Student: How does a small helical binder grip a surface where greasy side chains sit among acidic loops? It has to cover the first without leaving the charges stranded.

Tutor: That is the problem at this site on a DUF3293 domain-containing protein from Lysobacter. The structures we discuss, and the effect of every sequence change, come from computation rather than measurement.

Student: The target sequence is: MSDHGTHEDATQDDPIELARAFARARYCVEFGETTIELGVGELAAEVEARVPASTYGFITAWNPDAESQPTRDNAASDDALAARLAALGVDARRTWAQAPDGEYREAGWLVAGLDADRADALGREFDQAGILAWLAGEPVRLHMLMPRPPGADLPHVDWIE

The starting minibinder is: SKEPERRWEAFTKRFAELKKASAAAADEGDEEGVLTESQLFFLYMQQGRLYMRARKAKEAEQQ

Backbone model:
């Protein structure tokens, strides 16, 4: 039998655990010599003061074909995302996302003034399972770019099909 | 091409095996055999990216 319902149903654990991994990651934005951290479910007041806008996105362009070490071979994907953002004319600032202990650092972009729907579309274009998106003055939210698994009830997480 | 789906399935099976081995190592007190938080972060991120590529390939086939 090629259909493994139990194995495919076990993917519910994988999407929820993936969302938890995203939610526990450390996110930071660079402003010259200053680095400002932000987190899912937290206000991003310092970032918003430095880059005023009504909407924000935080997007990476990790190369899906890389198998071993994150970010090392992803310069081309990051360049492509930067070029897309430049073509849109939005304010974009260098970001980093990393494991809670600081390992596996991934470069990305803070995007100010781009609607959440368009940020979601960019994340999908670059094969990202999740991005951050939020409105000024409101907590940062995690957008998981996949169907909501049964029983998902994580705070500040939206499942965007 | 079914390559994105095959890569996601293969990675998922290997990752499930690693998680089971890690849980067994934890039960036995074998600290070196337990996946670290950083290793889990990396593996979940890779699984997520492979899943997204597989889903996009499957959706393209259904058009």
């Amino acid at each position: 039998m090629s259909d493994h319902g139990t194995h495919e149903d076990a993917t519910q654990d994988d999407p929820i655990e993936l969302a938890r991994a995203f939610a526990r990651a450390r996110y930071c934005v660079e402003f010259g010599e200053t680095t400002i951290e932000l987190g899912v479910g937290e206000l991003a007041a310092e970032v918003e003061a430095r880059v005023p806008a009504s909407t924000y996105g935080f997007i990476t362009a990790w190369n899906p074909d890389a198998e071993s070490q994150p970010t090392r071979d992803n310069a081309a994907s990051d360049d492509a995302l930067a070029a897309r953002l430049a073509a849109l004319g939005v304010d974009a600032r260098r970001t980093w996302a990393q494991a809670p202990d600081g390992e596996y650092r991934e470069a990305g972009w803070l995007v100010a003034g781009l609607d959440a729907d368009r940020a979601d579309a960019l994340g999908r274009e670059f094969d990202q399972a999740g991005i951050l998106a939020w409105l000024a003055g409101e907590p940062v939210r995690l957008h998981m770019l996949m169907p909501r698994p049964p029983g998902a009830d994580l705070p500040h997480v939206d499942w965007i099909e | 091409s079914k390559e994105p789906e095959r890569r996601w399935e293969a990675f998922t099976k290997r990752f499930a095996e690693l998680k089971k081995a890690s849980a067994a190592a934890a039960d036995e007190g074998d600290e070196e055999g337990v996946l670290t938080e950083s290793q889990l972060f990396f593996l979940y991120m890779q699984q997520g990216r492979l899943y997204m590529r597989a889903r996009k390939a499957k959706e393209a086939e259904q058009q």

How do they meet?

Tutor: Mostly through the binder's second helix. Its nonpolar residues lie against target residues such as Leu18, Phe22 and Tyr104, while its basic ones reach Asp65, Glu106 and Asp127. Every swap is in the binder, and each mutant is compared with the template, the best design so far.

Student: What happens with R7H, Q39F and R53K?

Tutor: Predicted binding is unchanged. In the first helix, His7 gives up the salt bridges that arginine makes to target Asp65 and Glu67. Lys53 trades a bridge to target Asp65 for one to Asp127, and Phe39 stays peripheral. Those Asp65 bridges seem dispensable here.

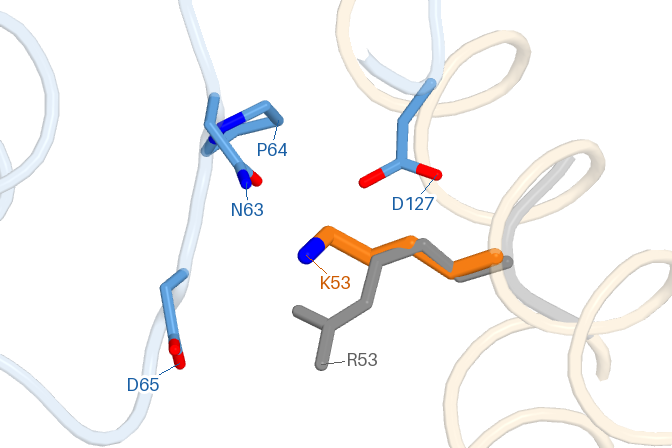
R53K near target Asn63, Pro64, Asp65 and Asp127, with the old side chain gray, the new one orange and target residues blue. In every panel, a dashed line is a polar contact in that particular model; only those that persist from model to model count as bonds in the text.

Student: And K19G, F41L and R49Y?

Tutor: They are predicted to be neutral, though the binder shifts. Leu41 keeps most of the phenylalanine's packing. Gly19 loses the bridge to target Asp14, and Tyr49 abandons target Glu106 to rest on Asn63 and Asp127. New hydrogen bonds from binder Ser38 may compensate.

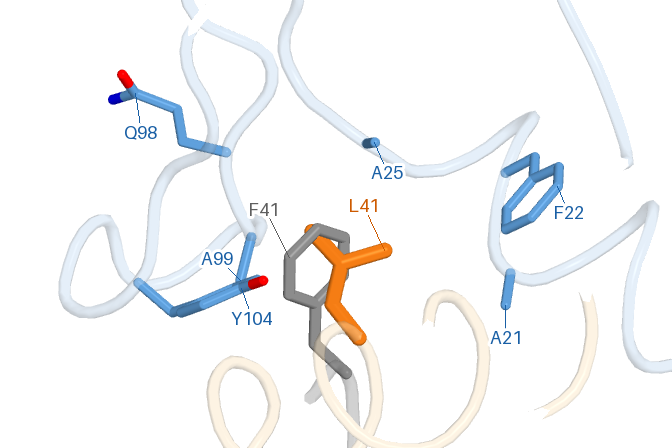
F41L among target Ala21, Phe22, Ala25, Gln98, Ala99 and Tyr104.

Student: What about Q39E with Q46M?

Tutor: Computed binding stays level. Position 39 only grazes target Tyr104 either way, and position 46 goes from brushing target Trp62 to brushing Pro64, so little is at stake.

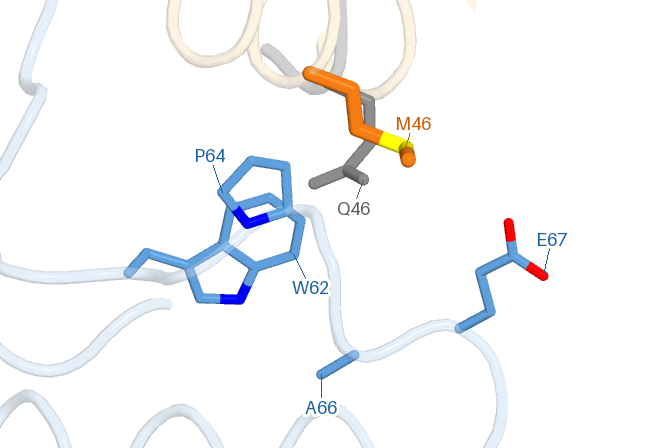
Q46M beside target Trp62, Pro64, Ala66 and Glu67.

Student: Suppose Q39E comes with Y44K and M45W.

Tutor: That is expected to hurt. Lys44 still lies on target Glu17 and Leu18, but without an aromatic face. Trp45 keeps target Phe22 and reaches Ala25 and Ala97, while binder Phe41 loses target Gln98. Since Q39E is tolerated in the previous mutant, I suspect the lost ring or the added bulk.

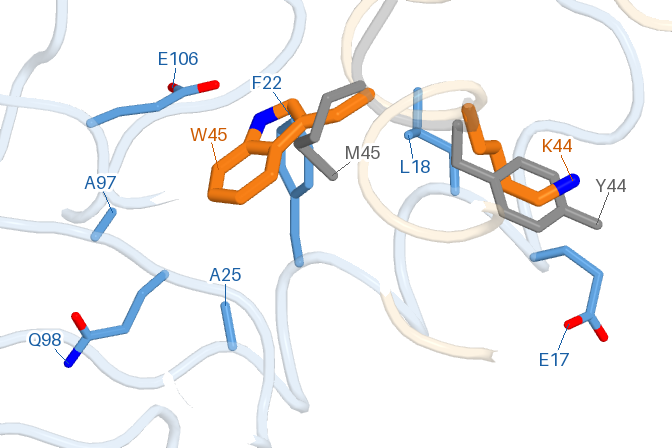
M45W and Y44K with target Glu17, Leu18, Phe22, Ala25 and Ala97.

Student: How do F41L and Y44F fare?

Tutor: The modelled interaction is about as strong as before. Leu41 covers target Ala21, Phe22 and Ala99, and Phe44 preserves the packing on target Glu17 and Leu18 while adding Asp14. The tyrosine's hydroxyl appears optional.

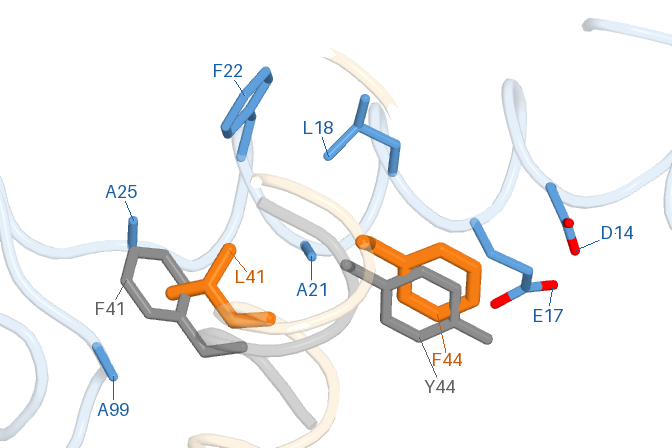
F41L and Y44F against target Asp14, Glu17, Leu18, Ala21, Phe22 and Ala99.

Student: What do K19H, F42I and G48F do?

Tutor: Computed binding goes down sharply, and the binder has no reliable placement from which to read new contacts. In the template, Gly48 sits close to target Leu18 and Ala129, where a ring plausibly has no room. But the Lys19 bridge to target Asp14 and the Phe42 packing on target Tyr104 are also disturbed.

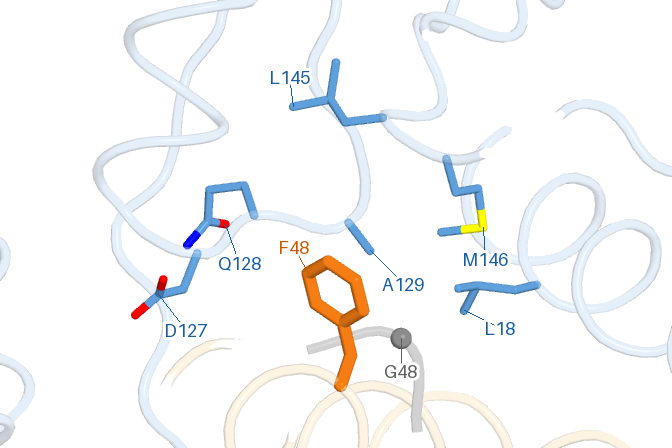
G48F near target Leu18, Asp127, Ala129 and Leu145.

Student: And K13F with K56Y?

Tutor: The pair is predicted to be deleterious. Position 13 has no lasting target contact either way. Lys56, however, bonds to the backbone of target Arg124 and pairs with Asp127, whereas tyrosine merely skims Asp127. Losing that positive charge is the likelier cause.

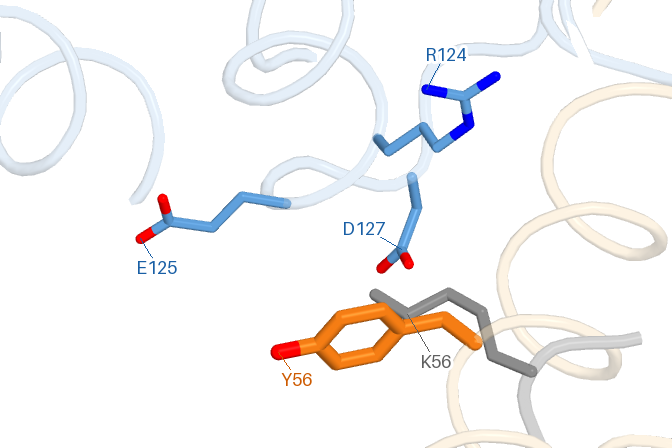
K56Y beside target Arg124, Glu125 and Asp127.

Student: What about W8Y and F41I?

Tutor: Predicted binding is improved, and this mutant becomes the template. Neither residue at position 8 holds the target steadily. Ile41 rests on target Ala21 and Pro100, giving up the ring's contacts with Gln98, Ala99 and Tyr104. The contacts don't explain the gain, and neither swap can claim it alone.

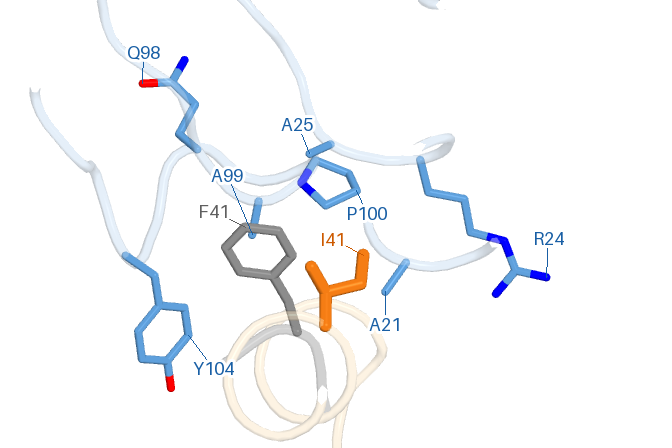
F41I among target Ala21, Gln98, Ala99, Pro100 and Tyr104.

Student: On that template, what comes of E32D and Q46R?

Tutor: They are predicted to be neutral. Position 32 is in a binder loop, clear of the target. Arg46 replaces packing on target Pro64 with a salt bridge to Glu67, perhaps gaining little because water competes well for charges at an interface's edge.

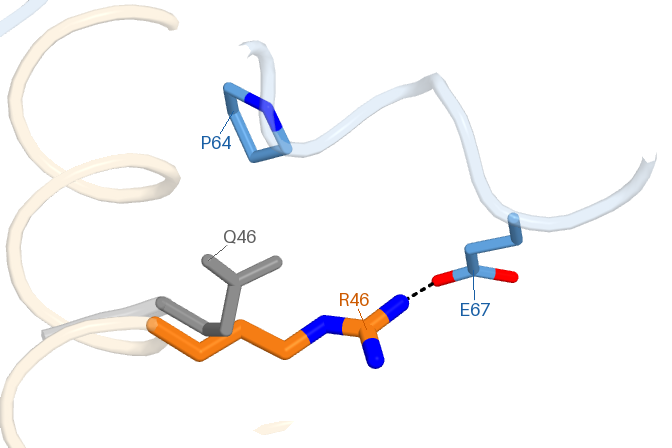
Q46R with target Pro64 and Glu67.

Student: And Y51W, M52I and K56R?

Tutor: The modelled interaction gets weaker. Trp51 keeps target Met146 and adds Gln12, and Arg56 retains the lysine's polar contacts. Ile52, shorter and branched, no longer reaches target Leu145, and binder Arg55 loses its hydrogen bond to that residue's backbone. Poorer fit around Leu145 may be responsible.

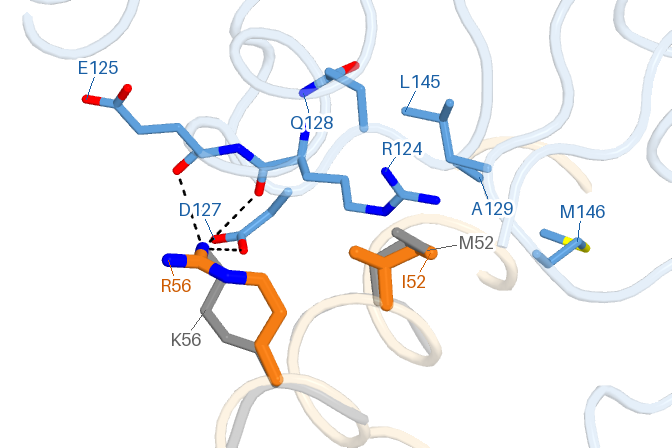
M52I and K56R near target Arg124, Glu125, Asp127, Ala129 and Leu145.

Student: What happens with Q46N, R49M and K56Y?

Tutor: Predicted binding is greatly reduced, and the binder moves. Asn46 gains a hydrogen bond to the backbone of target Pro64, but Met49 forfeits target Glu106 and Gln128, and Tyr56 loses the Asp127 bridge and its backbone bonds. Removing two positive charges from this acidic surface is probably costly, although the earlier mutant with Tyr49 manages without that arginine.

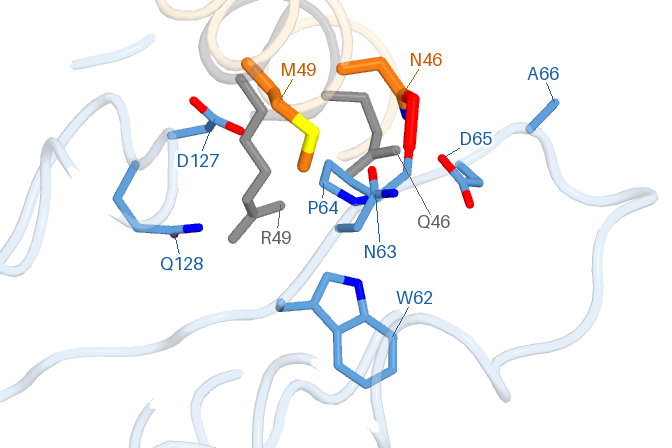
R49M and Q46N beside target Trp62, Asn63, Pro64 and Gln128.

Student: How about S38F with M52Y?

Tutor: That is expected to hurt badly, again with a repositioned binder. Phe38 cannot make serine's hydrogen bond to target Asp101 and lies instead on Arg26, Ala99 and Pro100. Tyr52 leaves target Asp127, touching Ala129 and Met146 and bonding to the Leu145 backbone. Either ring may be too large for the original fit.

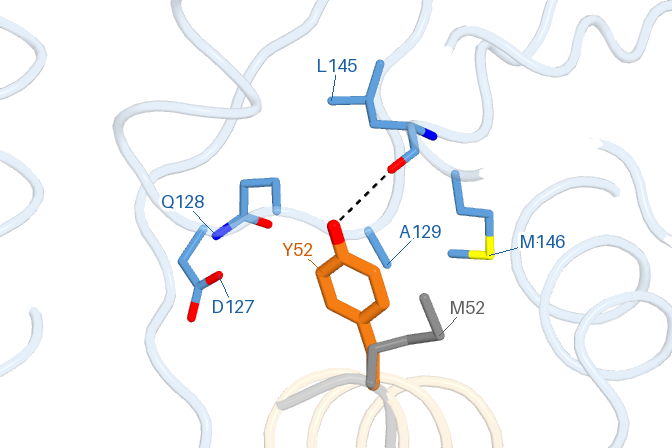
M52Y near target Asp127, Ala129, Leu145 and Met146, with the old binder laid onto the new pose.

Student: And Q46M with Y51I?

Tutor: Computed binding holds steady. Met46 loosens the contact with target Pro64, and Ile51 leaves target Met146, only grazing Leu18. Neither contact looks essential, though binder Ser38 engages target Asp101 more closely and may offset them.

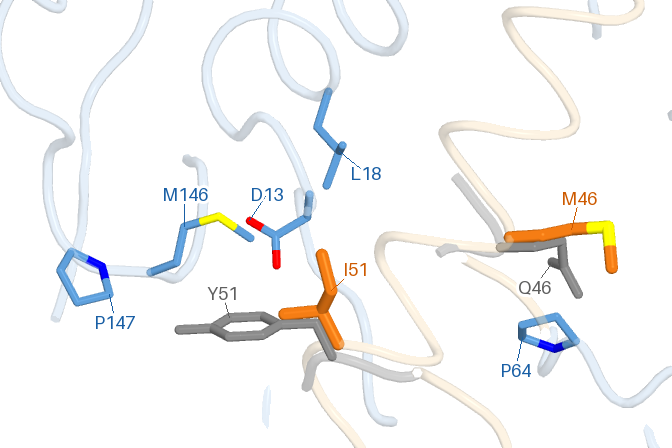
Y51I and Q46M with target Leu18, Pro64 and Met146.

Student: What do A16S and F42P do?

Tutor: Computed binding goes up, so both enter the template. Position 16 makes no steady contact before or after, and Pro42 sits against target Tyr104 as phenylalanine does. Nearby, binder Glu37 gains packing on target Arg24 and Pro100, and binder Ser38 bonds to the Asp101 backbone. Proline usually strains a helix, and a bend might help seat this end, but that is a guess, and the swaps aren't separated.

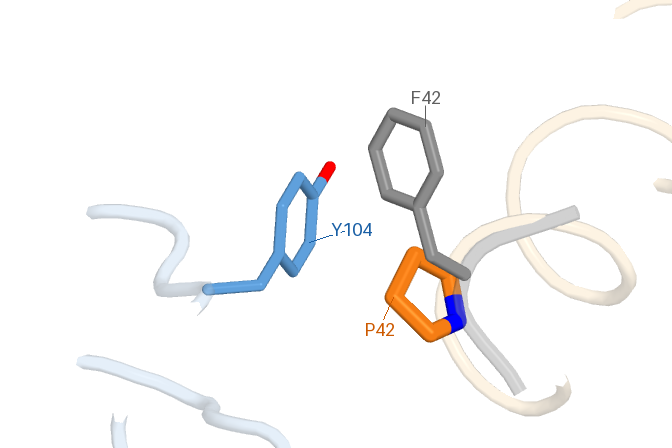
F42P against target Tyr104.

Student: What about M45R and R53E?

Tutor: Predicted binding is unchanged, despite a charge reversal. Arg45 keeps methionine's packing on target Phe22 while its tip reaches Tyr27 and Glu106. Glu53 loses the bridges to target Asp65 and Asp127 and sits uncomfortably near the latter, but pairs with target Arg72. Gains and losses may cancel.

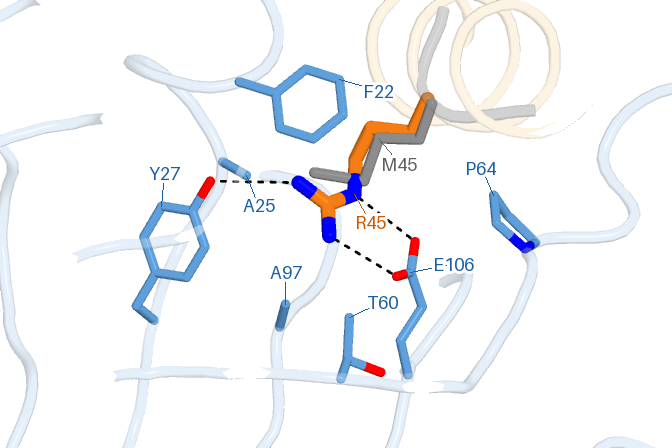
M45R among target Phe22, Tyr27, Thr60 and Glu106.

Student: And T12N, E17K and I41F?

Tutor: They are predicted to be beneficial, and all three carry forward into the template. Asn12 eases off target Asp13, and binder Lys17 has no stable partner. Phe41 exchanges isoleucine's contacts with target Ala21, Arg24 and Pro100 for Ala97, Gln98, Ala99 and Tyr104. The binder shifts, with its Tyr8 meeting target Asp13 and its Lys19 pairing with target Glu17. Since improved mutants include swaps in both directions at 41, the best side chain there may depend on context.

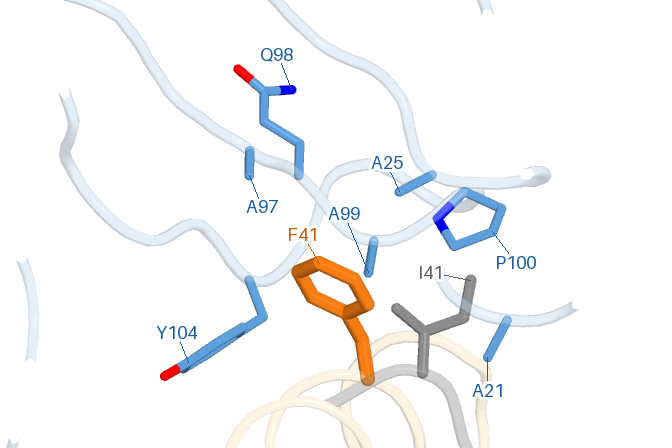
I41F among target Ala21, Ala97, Gln98, Ala99, Pro100 and Tyr104.

Student: What follows from G48A and Y51M?

Tutor: The modelled interaction gets much weaker. Ala48 presses on target Leu18, which glycine only approaches, and Met51 touches Leu18 as well as Met146. Further along, binder Ser38 loses target Tyr104. Even a methyl at 48 may prop the helix away, consistent with the Phe48 mutant, though neither isolates that position.

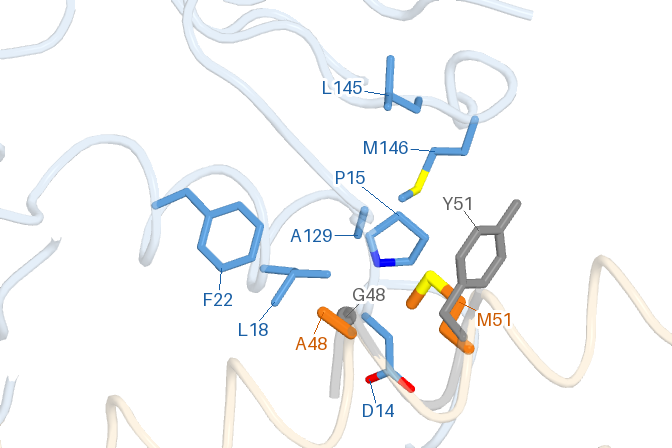
Y51M and G48A near target Leu18, Ala129, Leu145 and Met146.

Student: And K20N with R55V?

Tutor: The pair is predicted to be neutral. Position 20 stays off the target. Val55 drops arginine's hydrogen bond to the backbone of target Leu145, but also removes a positive charge near target Arg124, which may even things out.

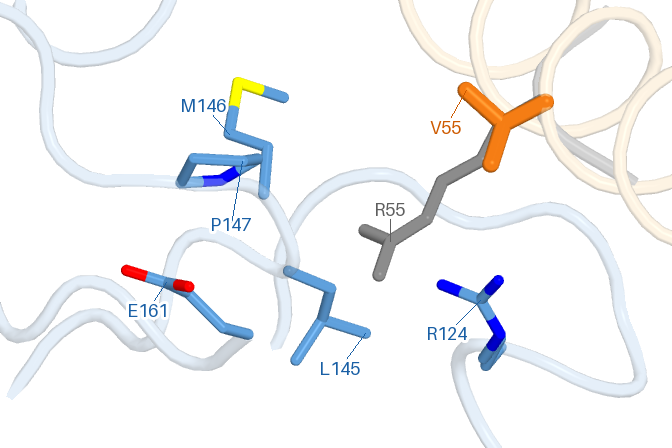
R55V beside target Arg124, Leu145 and Met146.

Student: Which design comes out best overall?

Tutor: The template carrying W8Y, T12N, A16S, E17K and F42P, with phenylalanine restored at 41. Its predicted binding is far better than the starting design's, and its interface is modelled with confidence.

Its sequence is: SKEPERRYEAFNKRFSKLKKASAAAADEGDEEGVLTESQLFPLYMQQGRLYMRARKAKEAEQQ

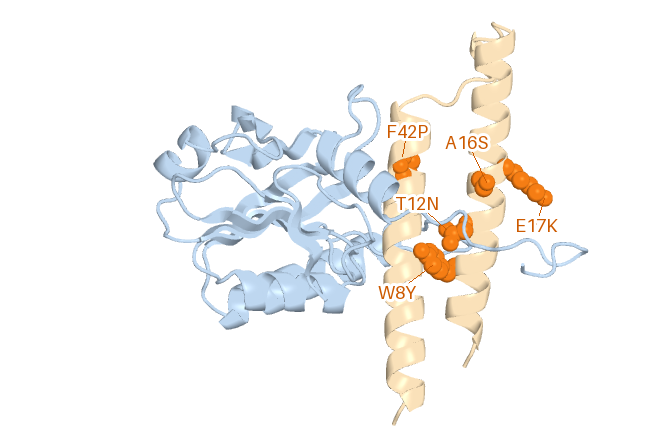
The final complex, with the target pale blue, the binder pale orange and side chains that differ from the start as orange spheres.

Student: So what does this target want from a binder?

Tutor: The predictions favor a close-lying helix with a nonpolar middle and polar anchors at both ends. At one end, binder Glu37 pairs with target Arg24, and the small binder Ser38 bonds to the target loop around Asp101. The middle suits a hydrophobe at 41, proline at 42 against target Tyr104, a ring at 44 over target Leu18, and a long, flexible chain at 45 on target Phe22. Beyond these, the predictions favor glycine at 48, methionine at 52 reaching target Leu145, and lysine at 56 for target Asp127 and the backbone beside it. Binder Arg49 complements target Glu106, though it is replaceable in one setting, and positions 39, 46, 53 and 55 look more forgiving.

Avoid enlarging 48, putting bulky rings at 38, 45 or 52, branching at 52, or removing the charge at 56. Each comes with weaker predicted binding, though always alongside other swaps, so these are cautions inferred from the pattern.